The target is a MIP18 family-like domain-containing protein.

Target sequence: MGRKHVALQRRVARVLAGWNDPHDTKPYPQLDIVQQVDIAEDGEVNLTVKPARPHCPCCLLDLDALRKRLLEVKGVSFVQINVVDIPAAPRWTRAVNR

Starting binder sequence: SGKREALRAFDEWLRLVRRMIRVARRLGFRGFESALRFLYRLLRRTKRKVERMNDREADRARRDMRHFIEMLFEVAEDDTEEVLSTIFN

The two are predicted to dock like this:
């Protein structure tokens, strides 16, 4: 149980570490976009993010792609992206998780 | 065919978004106009890719694009409603 969970966490972390913001071409963790990552033992992933440019649709498209990519990770059963700290955060959260 | 239907959907979206850009500019919705211009460029680039796809791939591209358009209009709900109301009323 614990070793499989650690392996899952590492697979998710690898995706995030290589996931570049479309504007700055730097990984999300380096740009402080990823605020929190919660990975349950059963494969439920809750990712909390603050988009770098909340007025730009490229950020919205990029979060949608990230969610789809995380759903392809072995052991991931569910992905929710919680958008925070921008004016339309609730609308972004609903849109991305549709 | 799925490819023919997908290309028609892209053409319809391009026509609608072009009208929305003009209205957003007229209404002074600068941020929304910029977002719509991004969507227009994305639609054009994606349509060119769809021209080289088979029916299954094209249908998926159409569904993925519709999904993105819906997300964009949801996050910009107030501006979208005003622009569309101006076009159709």
């Amino acid at each position: 149980m614990g070793r499989k969970h650690v392996a899952l966490q590492r697979r998710v972390a690898r995706v995030l570490a290589g996931w570049n913001d479309p504007h700055d071409t730097k990984p999300y963790p380096q740009l402080d976009i990823v605020q929190q990552v919660d990975i349950a033992e059963d494969g439920e992933v809750n990712l909390t993010v603050k988009p770098a440019r909340p007025h730009c649709p490229c950020c919205l498209l990029d979060l949608d792609a990230l969610r789809k990519r995380l759903l392809e990770v072995k052991g991931v059963s569910f992905v929710q992206i919680n958008v925070v700290d921008i004016p339309a955060a609730p609308r972004w959260t609903r849109a991305v998780n549709r | 065919s799925g490819k023919r239907e997908a290309l028609r959907a892209f053409d319809e979206w391009l026509r609608l978004v072009r009208r929305m850009i003009r209205v957003a500019r007229r209404l002074g919705f600068r941020g929304f106009e910029s977002a719509l211009r991004f969507l227009y460029r994305l639609l054009r680039r994606t349509k060119r890719k769809v021209e080289r796809m088979n029916d299954r791939e094209a249908d998926r591209a159409r569904r993925d694009m519709r999904h993105f358009i819906e997300m964009l209009f949801e996050v910009a709900e107030d501006d979208t409603e005003e622009v569309l109301s101006t076009i159709f009323n």

All structures and effects on binding described here are computed predictions, not laboratory measurements.

Round 1 tries D64W in binder helix 3, and the predicted effect is neutral. The binder's aspartate has no steady contact with the target, whereas tryptophan reaches target L61. The added contact brings no evident benefit, so the starting design remains the baseline.

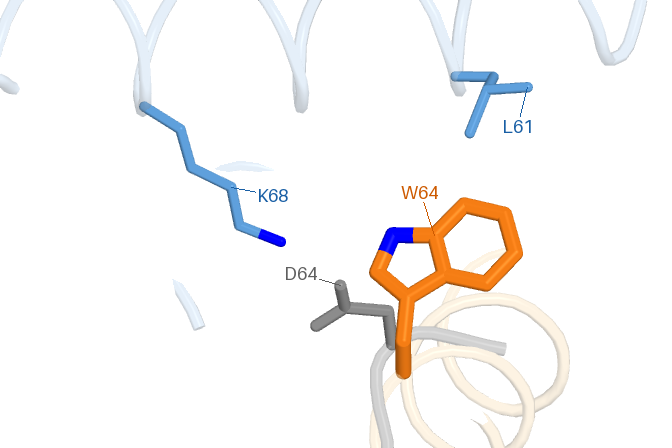
D64W beside target L61 and K68, with the old side chain in gray, the new one in orange and target residues in blue. In every panel, a dashed line is a polar contact in that particular model; the text goes by what most predictions agree on, which may be fewer bonds.

In round 2, V75Q in helix 3 is predicted to be strongly deleterious and is dropped. Valine nestles against target L60, W92 and R91, but with glutamine the binder cannot be placed confidently. A longer, polar side chain probably suits this largely hydrophobic spot poorly.

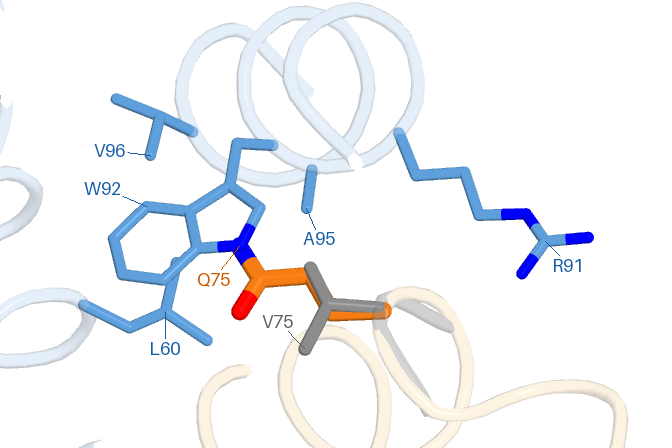
V75Q laid onto the earlier design's pose, with target L60, R91, W92, A95 and V96.

Round 3 tests D64T, which gives a poorer predicted binder and is discarded. The binder's D64 has no steady target contact to lose, yet the pose becomes uncertain. Contacts do not explain this, though threonine's β-branched shape may be unfavorable at this point in helix 3.

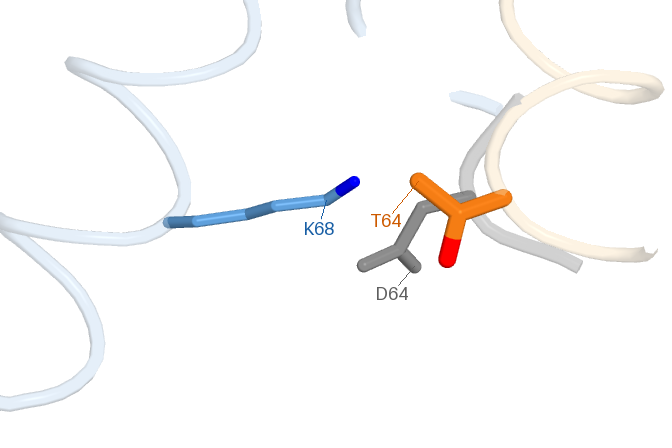
D64T with target K68.

Round 4 makes E51K in helix 2, with a neutral predicted effect. Neither side chain engages the target. Elsewhere, binder M71 loses touch with target L60 and binder E77 loses its salt bridge to target R91, at no apparent net cost. The baseline stays.

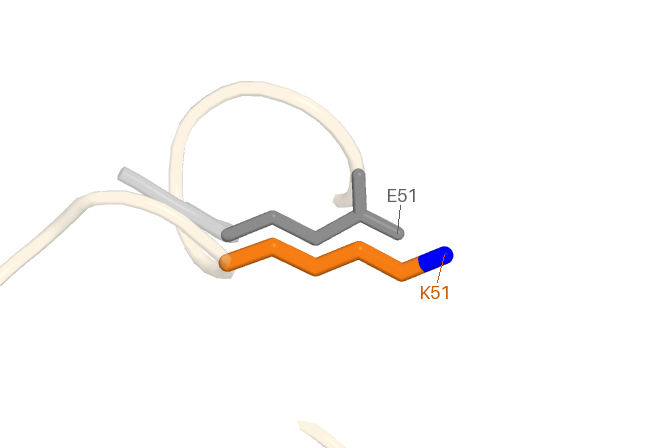
E51K, with no target residue close enough to be drawn.

With F68A in round 5, the predicted effect is strongly negative. The phenylalanine on helix 3 rests against target L61, and trimming it to a methyl group leaves no reliable pose. The ring likely supplies hydrophobic surface that the interface needs, and it is retained.

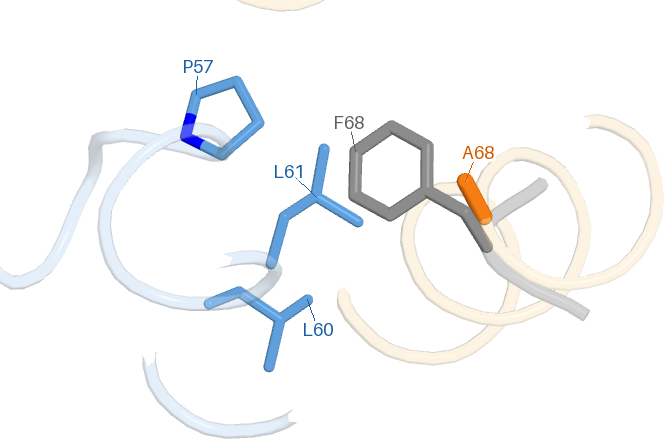
F68A with target P57, L60 and L61.

Round 6 introduces E74I in helix 3, and the variant is a better predicted binder. Glutamate lies against target R94 and A95 and forms salt bridges with target R94 and R98. Isoleucine gives up those bridges but fits against R94, A95 and R98, while binder E77 picks up a salt bridge to R94. Arginine has a hydrocarbon stem beneath its charged tip, so this patch plausibly welcomes a nonpolar side chain while a neighbor pairs with the charge. E74I enters the baseline.

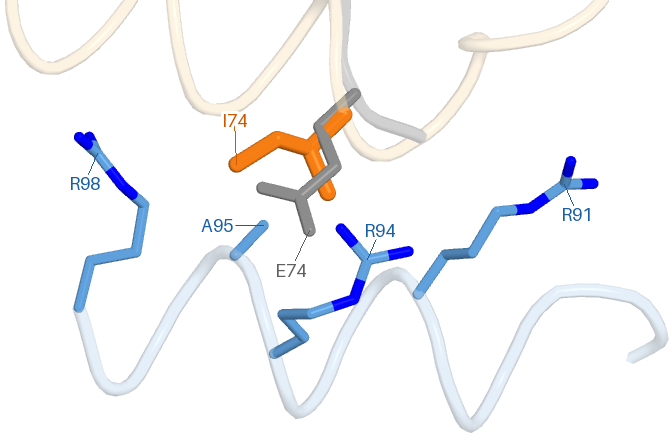
E74I with target R91, R94, A95 and R98.

In round 7, F68R is predicted to be deleterious and is not kept. Arginine still meets target L61, as phenylalanine does, and binder F38 now reaches L61 too. Preserving a contact is evidently not enough: a flexible, charged side chain is probably a worse partner for leucine than an aromatic ring.

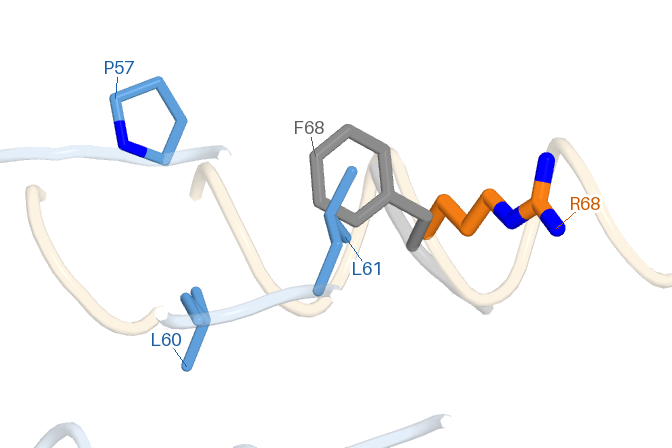
F68R with target P57, L60 and L61.

Round 8 tries I74Y, for a negative predicted effect. Tyrosine keeps isoleucine's contacts with target R94 and A95 but trades target R98 for R91, which binder V75 also now touches. The salt bridges from binder E77 to target R94 and from binder D78 to target R91 disappear. The bulky ring may rearrange these arginines unfavorably, and the baseline keeps I74.

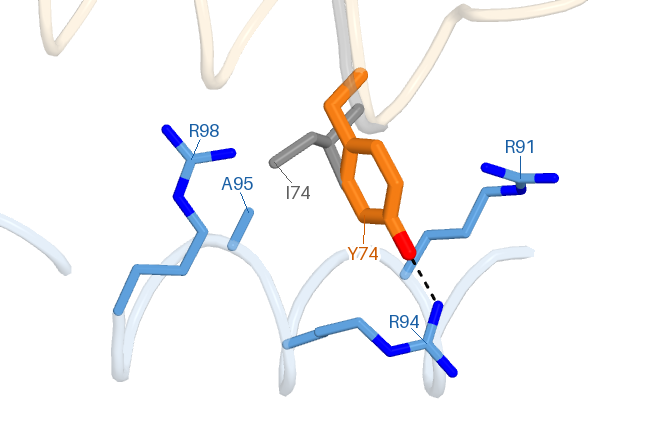
I74Y with target R91, R94, A95 and R98.

Round 9 places G31H in helix 2, an edit predicted to be beneficial. Glycine has no side chain and no steady target contact, while histidine leans against target H55. Contact between the rings may extend the interface, and replacing a flexible glycine could also steady the helix. G31H is carried forward with E74I.

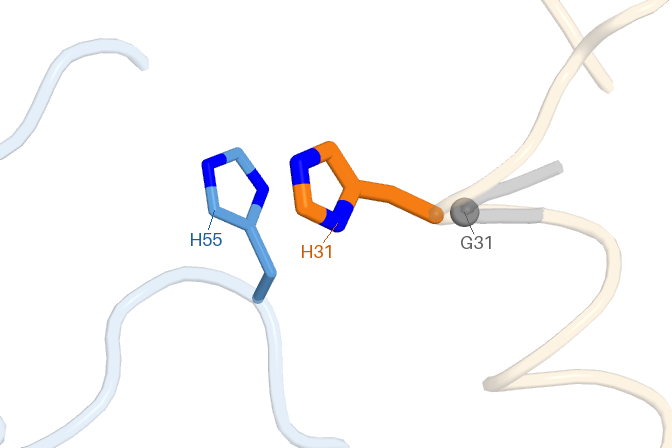
G31H with target H55.

H67K, in round 10, yields a poorer predicted binder. The histidine on helix 3 forms a hydrogen bond with target D64. Lysine turns this into a salt bridge, but also brings its positive charge close to target R67 and K68. Repulsion from those neighbors likely outweighs the new pairing, a reason to inspect the surroundings of any charge before matching it. The binder keeps H67.

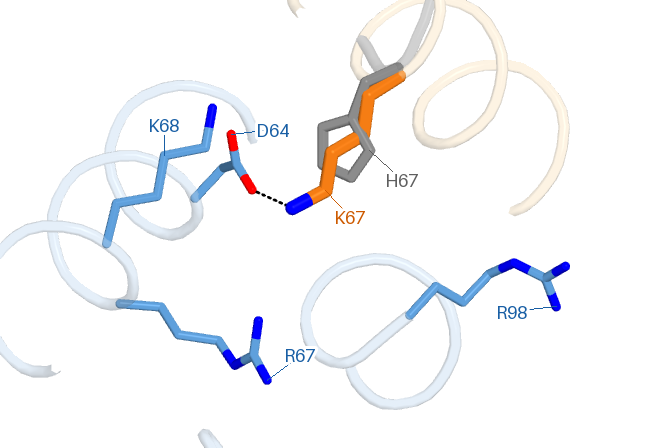
H67K with target D64, R67, K68 and R98.

Round 11 makes A76F in the loop between helices 3 and 4, and the predicted effect is positive. Alanine has no steady target contact, and phenylalanine only grazes target H55. Meanwhile, binder F68 gains a contact with target P57. With so light a direct touch, the benefit may come from a shift in how the binder sits. The baseline becomes G31H+E74I+A76F.

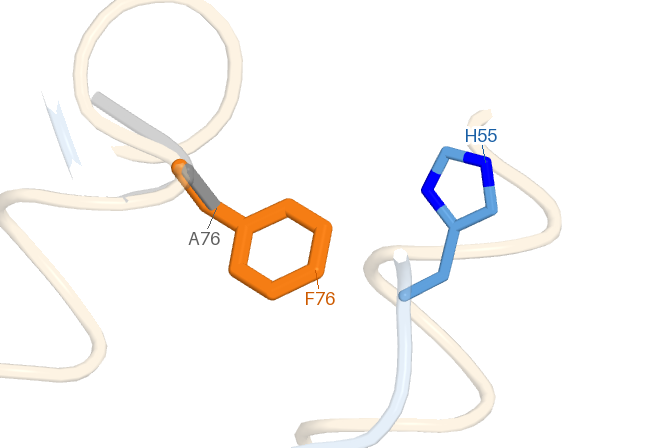
A76F with target H55.

In round 12, R60A in helix 3 is predicted to be neutral. Neither arginine nor alanine at this binder position has a lasting contact with the target, which fits the lack of change. The edit is not adopted.

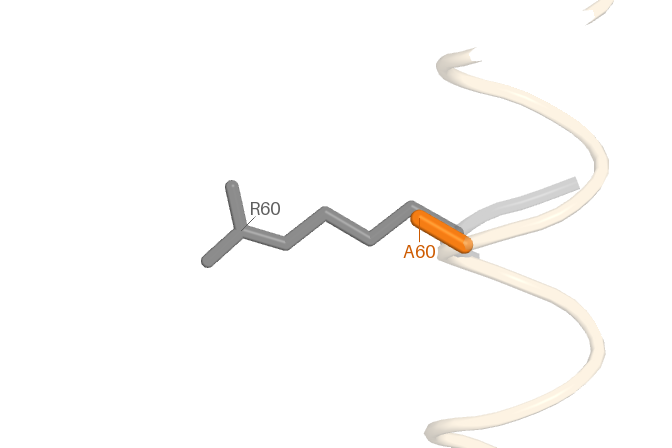
R60A, with no target residue near enough to be drawn.

Round 13 tests F76L, and the result is a much poorer predicted binder. The light touch on target H55 vanishes, as does the contact between binder F68 and target P57. A new contact between binder L72 and target L60 does not compensate. Since both alanine and leucine fare worse than phenylalanine, the ring's size or flat shape seems to matter, though these small contact changes hardly explain so large a drop. F76 stays.

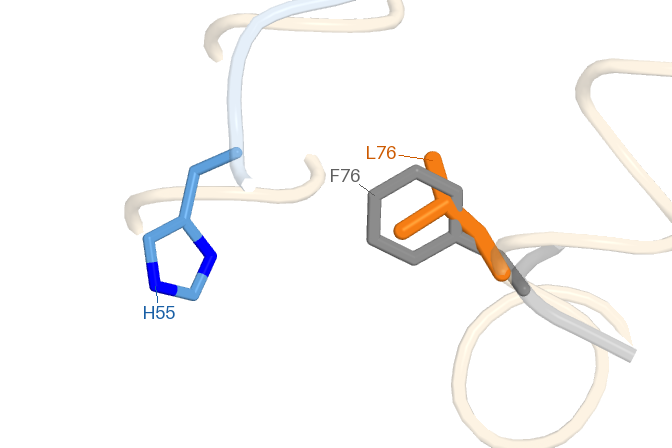
F76L with target H55.

For A35L in round 14, the predicted effect is strongly negative. Both side chains reach from helix 2 to target P57, but with leucine present, binder F68 loses its own contact with that proline. The larger residue probably crowds a close fit, and the baseline retains alanine.

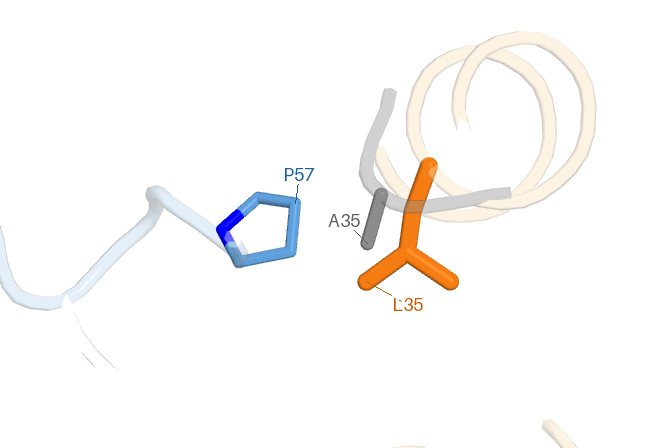
A35L with target P57.

Round 15 brings D78S in helix 4, which is predicted to be neutral. Serine loses aspartate's salt bridge to target R91, and binder E77 also stops touching and pairing with that arginine. In exchange, R91 meets binder I74 and forms a backbone hydrogen bond with binder V75. The losses and gains appear to cancel, and the baseline is unchanged.

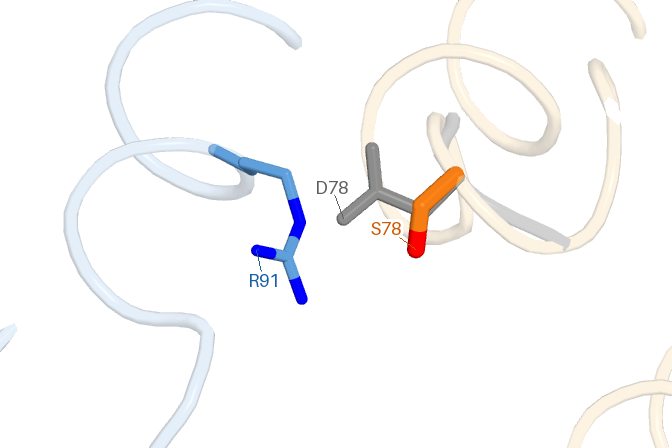
D78S with target R91.

In round 16, H67Y is predicted to be deleterious and is set aside. Tyrosine lies against target R98 but gives up histidine's hydrogen bond to target D64. Together with the lysine result, this suggests that the position suits a compact hydrogen-bonding partner without a full positive charge.

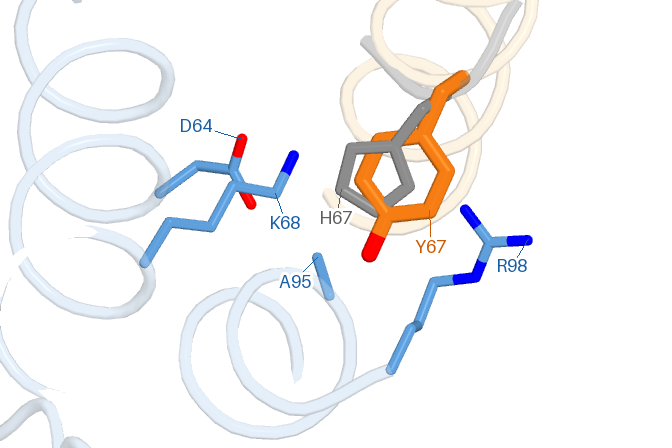
H67Y with target D64, K68, A95 and R98.

The best design overall is G31H+E74I+A76F, a far better predicted binder than the starting design, with a confidently modelled interface.

Final binder sequence: SGKREALRAFDEWLRLVRRMIRVARRLGFRHFESALRFLYRLLRRTKRKVERMNDREADRARRDMRHFIEMLFIVFEDDTEEVLSTIFN

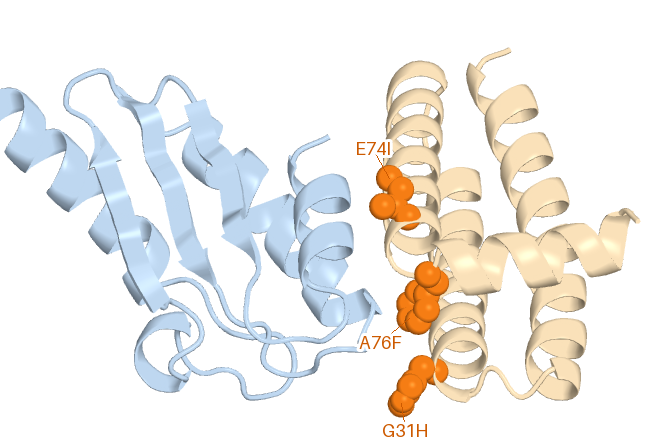
The whole final complex, with the target in pale blue, the binder in pale orange and the side chains changed by G31H+E74I+A76F as orange spheres.

Against this target, the predictions favor a closely fitted nonpolar center. Binder A35, F38, F68 and L72 gather around target P57, with F38 also reaching target C58 and F68 reaching target L61. Binder M71 covers target L60, D64 and A95, and binder V75 meets target L60 and W92. Where alternatives are tested, the preference is for a small residue at binder position 35, an aromatic ring at 68 and a compact hydrophobic side chain at 75. Near target H55, the predictions favor histidine at binder position 31 and phenylalanine at 76, the latter perhaps acting indirectly.

Along target R91, R94 and R98, the favored arrangement is isoleucine at binder position 74, flanked by the acidic E70, E77 and D78, although D78 can give way to serine without a clear predicted cost. Histidine at binder position 67 is the best of the tested partners for target D64. The changes to avoid in the binder, by these predictions, are added bulk at 35, loss of the ring at 68 or 76, glutamine at 75, tyrosine at 67 or 74, threonine at 64, and a lysine at 67 that puts positive charge beside target R67 and K68.